# Side-chain choices in a minibinder for a Thiothrix TlpA protein

The target is a TlpA disulfide reductase family protein from Thiothrix.

Target sequence: MTEINPPLAIPELKLPDMDDKLVDIESMKGKVVVVNFWATWCPPCRREMASLENLYQETKDKNVEVIAVNVGEDTDTVFPFINSLDVIPTFAVLLDKDSSAMKRWKARSLPTTYVVNAEGKVIYRAVGGREFDHPDVVNKIQSGLASD

Starting minibinder: GELPLTREDKREMLRELRREFRERLEELRRELRDDDGDGERLRERLEDIERHASKHFDDWMDADDDDDDEFLEDFENQKENFREMIRRLRRLA

Predicted complex (target, then binder):
């Protein structure tokens, strides 16, 4: 993951989840937020989903959130894909149907993942797939809680 | 050292990658058989993939000024992603 120093203010992220409930990243201040941009046609996105779920399960009680933002697809496409995974994610999956969040966040290639610290600023950018449950990665993500 | 990439250089690289993507998908469509439901499902999958990826390329080509190193990192990542996707789809065809 590439460190973003100084930390960078985040763009807007306010999107419906799979149940059509609106999720706004602003409601998550005080927590570290892992923002993952992905699509169903992206093989490395599929490969990393289990590691994102493992990260989430390890850290959800430690003020870390995981948000997976689907780019340009609808529920009819995303729902069967998720149910086809070996490990079904329990973190939030948001739908960026018009790709406007992808544009604002400059997620040019997939997957692209941002680590947002507790103050709502980007501290890491990861281009391409990786093992998000690796201890070195988990430690970097959790460092976003110590912004003071 | 190499010269900086202009915005038009980046757009030309993206247009070439988009053209490669479209050509590979068209080849896959021509190889599909219409003699069972598996062929029809794969055809529908290819249409969905092309539609979503085409929008992604258009949005990227309209974007202003990424840093050259960031652009190249994203470009290589997406090119590799796309080629892997084509290989996987070809095994289904």
């Amino acid at each position: 993951m590439t460190e973003i120093n100084p930390p960078l203010a985040i763009p807007e992220l306010k999107l419906p989840d799979m149940d059509d409930k609106l999720v706004d990243i602003e409601s998550m201040k005080g927590k570290v937020v892992v923002v993952n941009f992905w699509a169903t046609w992206c093989p490395p996105c599929r490969r990393e989903m289990a590691s994102l779920e493992n990260l989430y399960q390890e850290t959800k009680d430690k003020n870390v959130e995981v948000i997976a933002v689907n780019v340009g697809e609808d529920t009819d496409t995303v729902f069967p894909f998720i149910n086809s995974l070996d490990v079904i994610p329990t973190f939030a999956v948001l739908l960026d149907k018009d790709s406007s969040a992808m544009k604002r966040w400059k997620a040019r290639s997939l997957p692209t993942t941002y680590v947002v610290n507790a103050e709502g600023k980007v501290i890491y950018r990861a281009v391409g797939g990786r093992e998000f449950d690796h201890p070195d990665v988990v430690n970097k993500i959790q460092s976003g809680l110590a912004s003071d | 050292g190499e010269l900086p990439l202009t915005r038009e250089d980046k757009r030309e690289m993206l247009r070439e990658l988009r053209r490669e993507f479209r050509e590979r998908l068209e080849e896959l469509r021509r190889e599909l058989r219409d003699d069972d439901g598996d062929g029809e499902r794969l055809r529908e999958r290819l249409e969905d993939i092309e539609r979503h990826a085409s929008k992604h390329f258009d949005d990227w080509m309209d974007a202003d000024d990424d840093d050259d190193d960031e652009f190249l990192e994203d470009f290589e990542n997406q090119k590799e992603n796309f080629r892997e996707m084509i290989r996987r789809l070809r095994r289904l065809a």

All structures and binding effects here are predictions from modelled interfaces, not measurements.

## 1. Glu73Val + Asn81Ile

How do two hydrophobic substitutions in the binder's third helix compare with the baseline, for now the starting design?

Prediction: The candidate underperforms by a wide margin in silico. In the baseline, binder Glu73 rests against target Val127, while Asn81 touches target Cys42 and Pro44 and hydrogen-bonds to the Leu110 backbone. Isoleucine's side chain cannot make that bond, a possible cost, but no reliable complex emerges to show what changes.

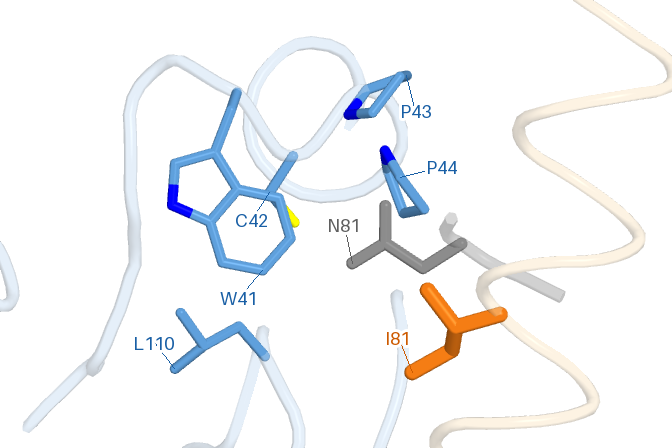
Asn81Ile beside target Cys42, Pro44 and Leu110, with the old side chain gray, the new one orange and target residues blue. Here and below, any dashes link polar atoms that lie close in one sampled model; the text counts only contacts that most of the models share.

## 2. Glu73Asp + Asn77Pro

What if the same helix takes a shorter acid and a proline?

Prediction: In silico, this pair badly underperforms the baseline. Binder Asn77 normally hydrogen-bonds to target Ser109 and the Leu110 backbone. Proline lacks that amide and tends to disrupt helices, while aspartate may fall short of target Val127. The model cannot place this binder dependably, so either could be responsible.

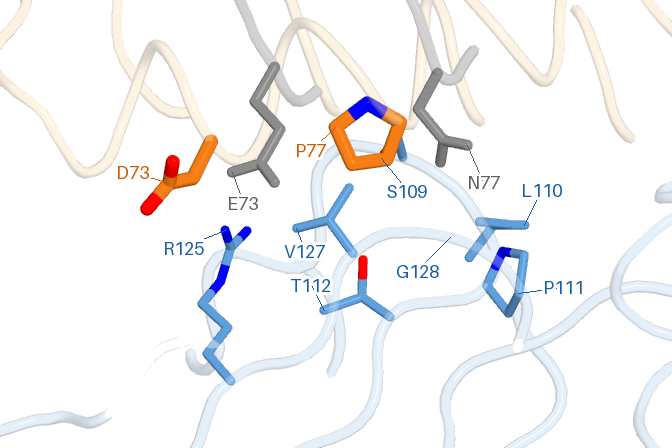
Asn77Pro and Glu73Asp near target Ser109, Leu110 and Val127.

## 3. Ala63Asp + Asn77Trp

What comes of an acid in a binder loop and a large ring at position 77?

Prediction: The candidate heavily underperforms in silico. Asp63 turns a glancing contact with target Arg108 into a salt bridge, and Trp77 lies against target Pro44, Ser109 and Gly128. However, Asn77's hydrogen bonds disappear, and binder Asp66 and Asp74 stop leaning on Arg108. The added bulk seems a poor trade for those polar links.

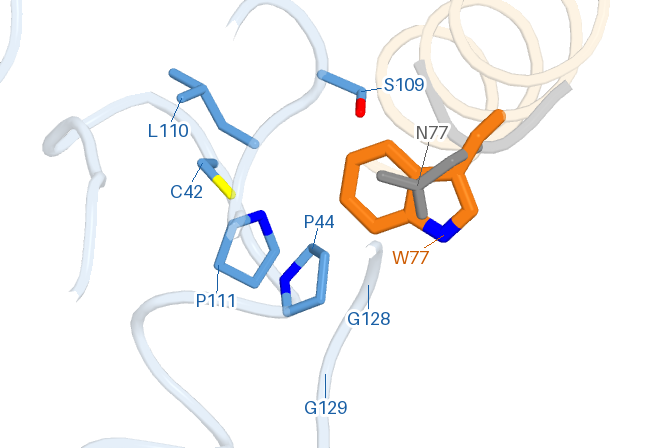
Asn77Trp among target Pro44, Ser109 and Gly128.

## 4. His52Leu + His56Phe

How does the binder fare with nonpolar residues replacing two histidines in its second helix?

Prediction: It outperforms the baseline in silico and takes its place. The histidines had hydrogen-bonded to the backbone of target Gly72 and Arg108. Leu52 instead sits against target Gly72 and Glu73, while Phe56 keeps the contacts with target Met102 and Arg108 and adds Ser109. Nonpolar contact may matter more here than those bonds, though neither substitution is tested alone.

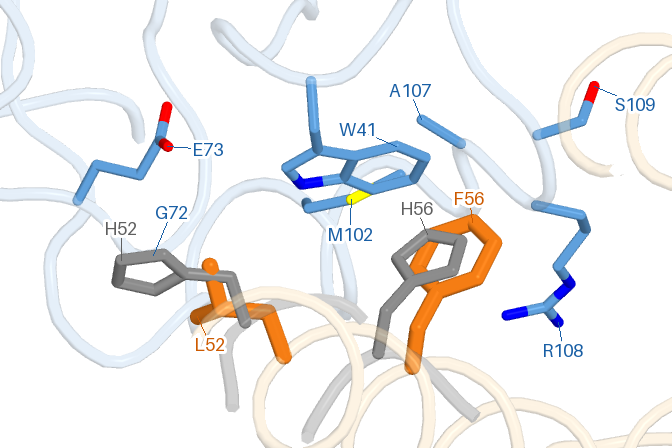
His52Leu and His56Phe facing target Gly72, Glu73, Met102 and Arg108.

## 5. Trp60Asp + Gln78Ser + Asn81Trp

What happens when two binder side chains shrink and another grows?

Prediction: The result underperforms severely in silico. No trustworthy arrangement is found, which leaves the cause open. Trp60 had covered target Arg108, and both Gln78 and Asn81 had hydrogen-bonded to the target's Leu110 backbone. Serine may be too short for that role and tryptophan too bulky.

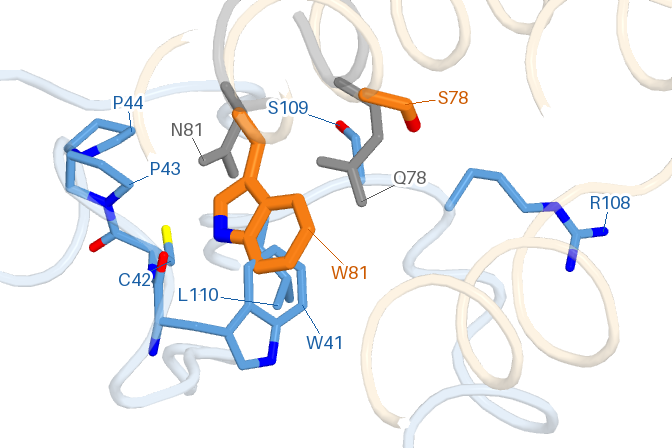
Asn81Trp and Gln78Ser near target Pro44, Ser109 and Leu110.

## 6. Glu73Arg + Glu84Arg

What is the effect of reversing two charges on the binder's third helix?

Prediction: The reversal greatly underperforms in silico, with no credible docking. Binder Glu84 had formed a salt bridge with target Arg47, and Glu73 had touched target Val127. With Arg47 and Arg125 both on this face of the target, charge repulsion is a reasonable suspicion.

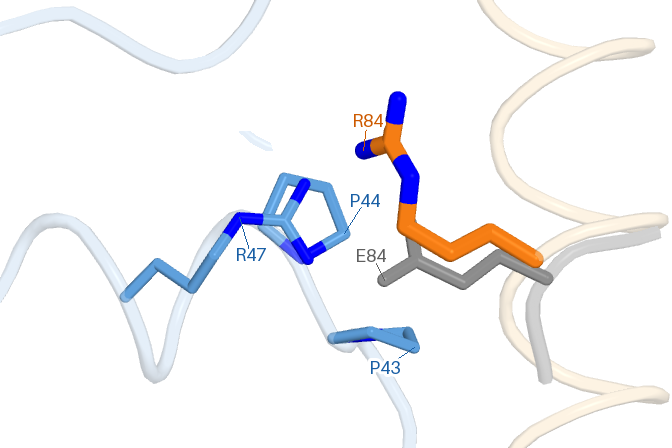
Glu84Arg beside target Pro43, Pro44 and Arg47.

## 7. Leu3Val + Trp60Leu

How do smaller hydrophobic residues fare in the binder's opening loop and second helix?

Prediction: Together they underperform the baseline substantially in silico. Position 3 has no lasting target contact in either form. Leu60 still meets target Arg108 and adds Met102, but binder Arg45 loses its hydrogen bond to target Thr40 and its salt bridge to target Glu73. Tryptophan's broad ring may help seat the helix, although the local contacts hardly explain so large a drop.

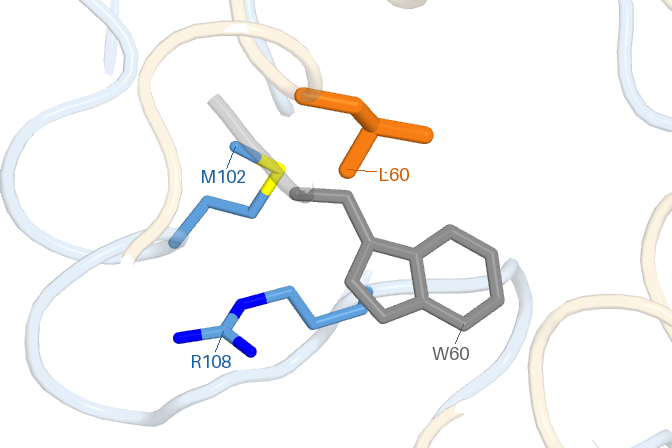
Trp60Leu next to target Met102 and Arg108.

## 8. Arg45Ile + Asp74Glu

What follows from removing a charge in the second helix and lengthening an acid in the third?

Prediction: This candidate, too, strongly underperforms in silico. Binder Arg45 had engaged target Thr40, Trp41 and Glu73, while Asp74 hydrogen-bonded to target Ser109 and paired with Arg125. Neither replacement keeps a consistent contact, and the binder settles in a different position. Two polar anchors seem to have gone at once.

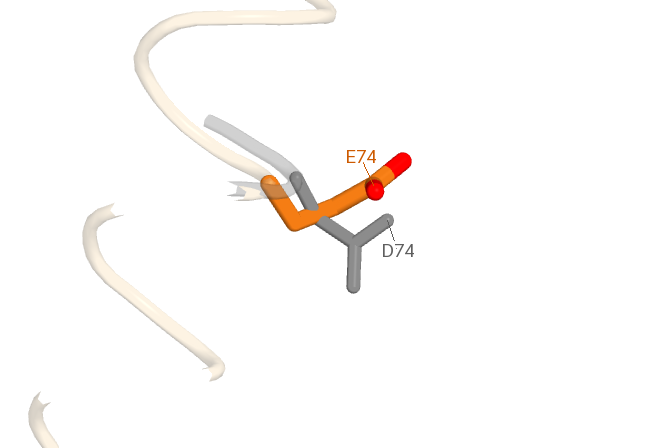
Asp74Glu, with no target residue close enough to be drawn.

## 9. Arg45Ser + Lys55Tyr + Glu84Phe

Where does the binder stand when three charged residues give way to a serine and two aromatics?

Prediction: It underperforms by a long way in silico. Tyr55 reaches target Met102, where lysine only grazed Asp98 and Ser99. Yet Ser45 and Phe84 lose touch with the target, giving up salt bridges to its Glu73 and Arg47. The binder moves, and its Asn77 releases the target's Leu110 backbone, losses that probably outweigh the new contact.

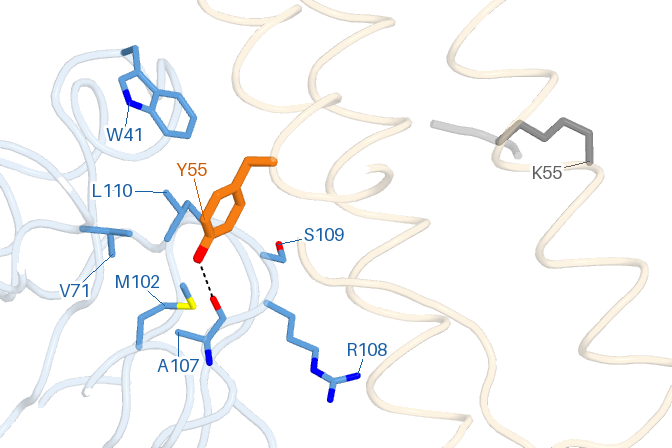
Lys55Tyr near target Trp41, Met102 and Arg108.

## 10. Asp74Glu + Glu84Met

How does the longer acid at binder position 74 do alongside methionine at 84?

Prediction: In silico, the pair underperforms sharply, and its placement is uncertain. Methionine cannot reproduce the salt bridge to target Arg47. Glutamate keeps aspartate's charge, but its extra carbon may spoil the fit against target Ser109. Both candidates carrying Glu74 fall far behind, though each has another substitution.

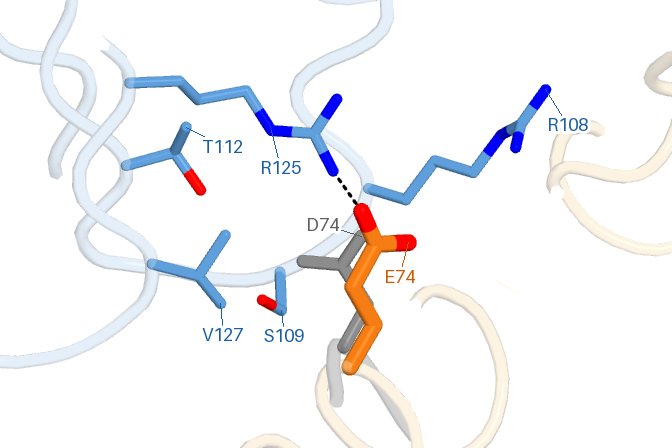
Asp74Glu beside target Arg108, Ser109 and Arg125.

## 11. Asn81Thr + Arg88Glu

What do a small hydroxyl side chain and a charge reversal do late in the third helix?

Prediction: The candidate outperforms in silico and becomes the baseline. Thr81 preserves the hydrogen bond to the target's Leu110 backbone and touches Cys42 as well as Pro44. Binder Arg88 had sat near the like charge of target Arg47, whereas Glu88 forms a salt bridge with target Arg46. Both a compact polar fit and better charge matching could contribute.

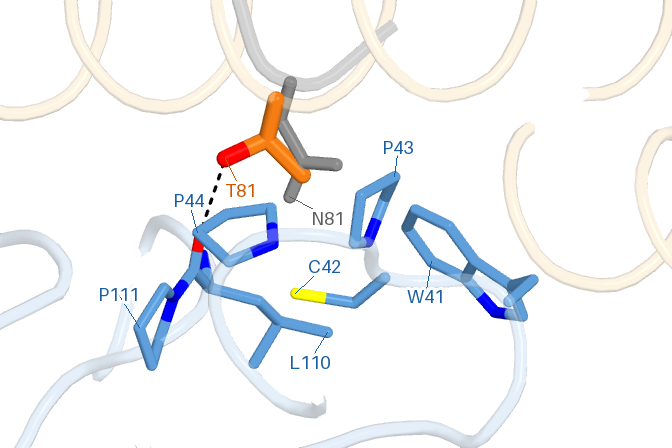
Asn81Thr among target Cys42, Pro44 and Leu110.

## 12. Leu52Ala + Asn77Gln

What if binder position 52 is trimmed and the amide at 77 extended?

Prediction: The combination underperforms the baseline in silico. Ala52 leaves target Gly72 and Glu73 and only brushes Trp41. Gln77 still touches target Ser109 and Val127 and reaches Gly128, but lacks asparagine's hydrogen bonds to Ser109 and Leu110. This suggests that length matters even when the chemical group stays the same.

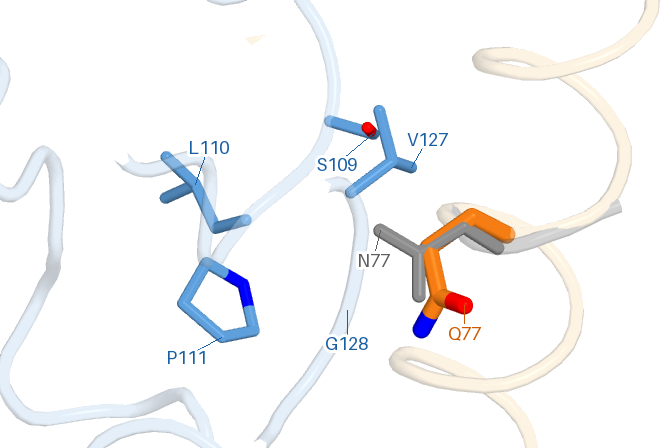
Asn77Gln near target Ser109, Leu110, Val127 and Gly128.

## 13. Lys55Arg + Glu70Ala

How does the binder respond to a different base in its second helix and one fewer acid in its third?

Prediction: It roughly matches the baseline in silico and is not kept. Arg55 hydrogen-bonds to target Ser99 and the Asp98 backbone, which lysine merely skimmed. Position 70 has no regular partner before or after. Binder Phe56 trades target Arg108 for Trp41, Val71 and Leu110, so gains and losses may cancel.

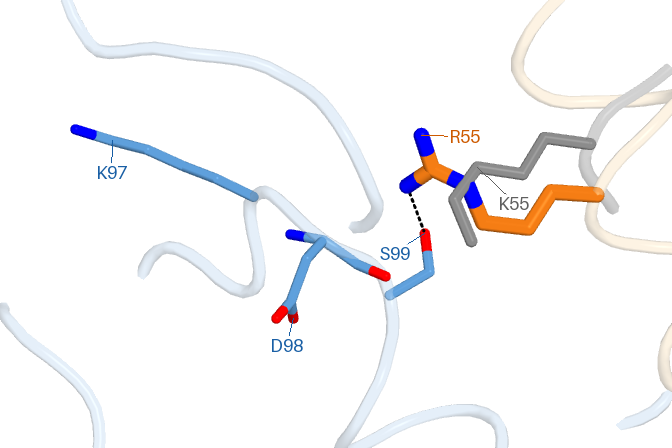
Lys55Arg beside target Lys97, Asp98 and Ser99.

## 14. Asp59Asn + Met85Val

What about neutralizing an acid in the second helix and shortening a hydrophobic residue in the third?

Prediction: The candidate about ties in silico, so the baseline stays. Asn59 gives up the salt bridge to target Lys103, and Val85 keeps target Pro43 but loses Trp41. Binder Leu52 picks up Trp41 as Ile49 leaves it, perhaps compensating. The salt bridge appears dispensable.

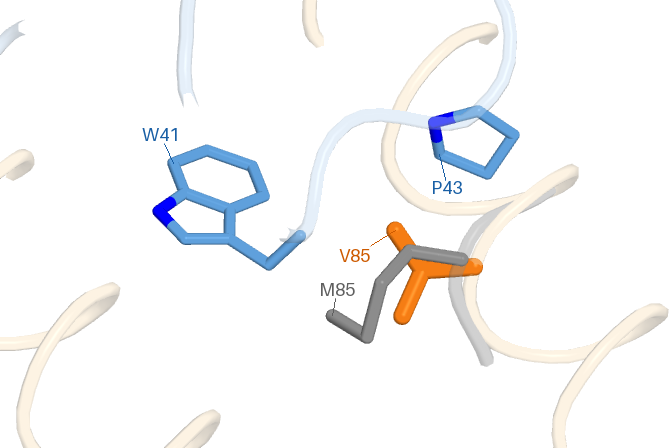
Met85Val next to target Trp41 and Pro43.

## 15. Phe56Ile + Asp74Asn + Glu84Gln

What results when a binder ring becomes a branched chain and two acids become amides?

Prediction: The trio outperforms in silico, giving a new baseline. Ile56 keeps target Met102 and exchanges Arg108 for Trp41. Asn74 retains the hydrogen bond to target Ser109 and adds Val127; it loses the salt bridge to Arg125, but binder Glu70 and Glu73 now pair with that arginine. Gln84 hydrogen-bonds to target Arg47 in place of a salt bridge. Shape and polarity may matter more than charge at 74 and 84, though the credit cannot be divided.

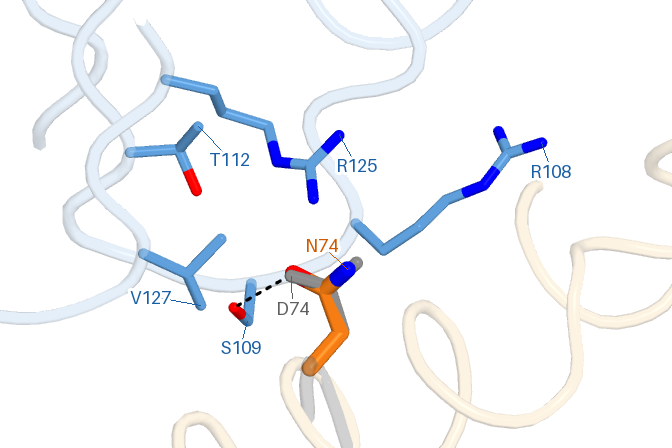
Asp74Asn among target Arg108, Ser109, Arg125 and Val127.

## 16. Asp48Arg + Trp60Leu

How does leucine at binder position 60 do with an added arginine in the same helix?

Prediction: In silico, this pairing underperforms the baseline. Arg48 just reaches target Thr77, where aspartate had no stable contact, and Leu60 stays against target Arg108. As in candidate 7, binder Arg45 loses its links to target Thr40 and Glu73. The repetition points toward a role for tryptophan in positioning the helix, without isolating it.

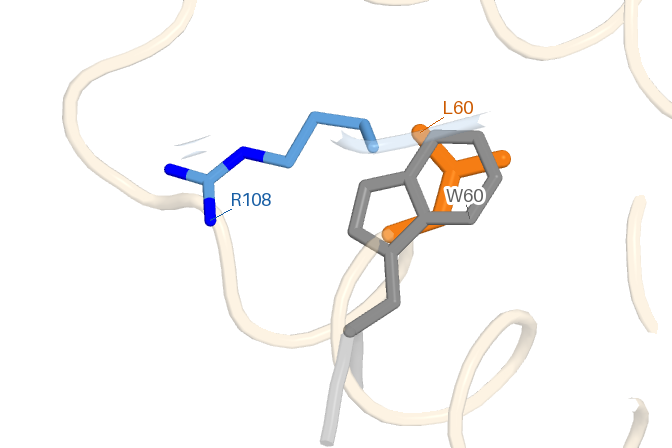
Trp60Leu against target Arg108.

## 17. Asp59Asn + Gln84Thr

What changes with an amide at binder position 59 and a shorter polar residue at 84?

Prediction: The candidate runs about level in silico and is set aside. Asn59 touches target Lys103 as aspartate did. Thr84 stays against target Pro43 but drops the hydrogen bond to Arg47, suggesting that this bond is optional when a small polar residue fills the site.

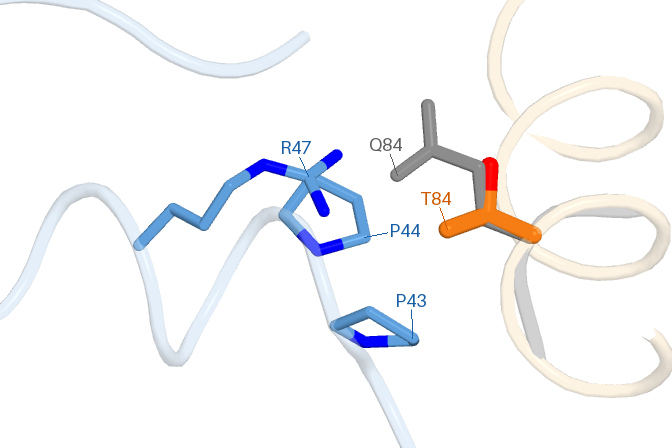
Gln84Thr near target Pro43, Pro44 and Arg47.

## 18. Asn74Gly + Phe82Asn

What happens when the third helix loses one side chain and swaps an aromatic for an amide?

Prediction: These substitutions underperform in silico and are not carried forward. Gly74 hydrogen-bonds to target Ser109 through its backbone, but loses asparagine's contacts with Arg108 and Val127. Asn82 no longer meets target Trp41 as phenylalanine did. Lost contact area is a likely cost, and glycine may also loosen the helix.

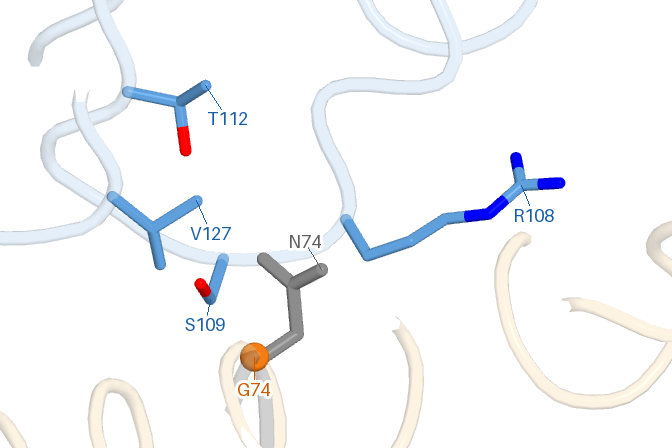
Asn74Gly beside target Arg108, Ser109 and Val127.

## What the target favors

The best design is candidate 15, which far outperforms the start in silico and has a confidently modelled interface. It carries His52Leu + His56Ile + Asp74Asn + Asn81Thr + Glu84Gln + Arg88Glu.

Final minibinder: GELPLTREDKREMLRELRREFRERLEELRRELRDDDGDGERLRERLEDIERLASKIFDDWMDADDDDDDEFLENFENQKETFRQMIRELRRLA

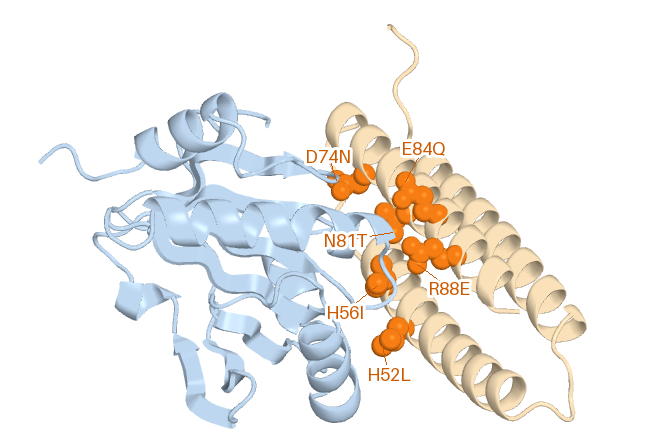
The final complex, with the target pale blue, the binder pale orange and side chains that differ from the start as orange spheres.

Because every candidate combines substitutions, preferences at single positions remain inferences. The predictions favor a polar core in the binder's third helix: Asn74, Asn77, Gln78 and Thr81, hydrogen-bonding to target Ser109 and the neighboring backbone. Beside it, they favor hydrophobic Ile49, Ile56, Phe82 and Met85 around target Trp41, Leu52 against target Gly72 and Glu73, and Trp60 over target Arg108.

At the edges, the favored design matches charges: binder Arg45 with target Glu73, binder Glu70 and Glu73 with target Arg125, and binder Glu88 with target Arg46. Binder positions 55, 59 and 85 tolerate conservative changes, and 84 accepts glutamine or threonine.

The predictions argue against replacing binder Arg45, Trp60, Glu73 or Asn77. They also disfavor glutamate or glycine at 74, large hydrophobic residues at 81 or 84, and new positive charge facing the target's arginines.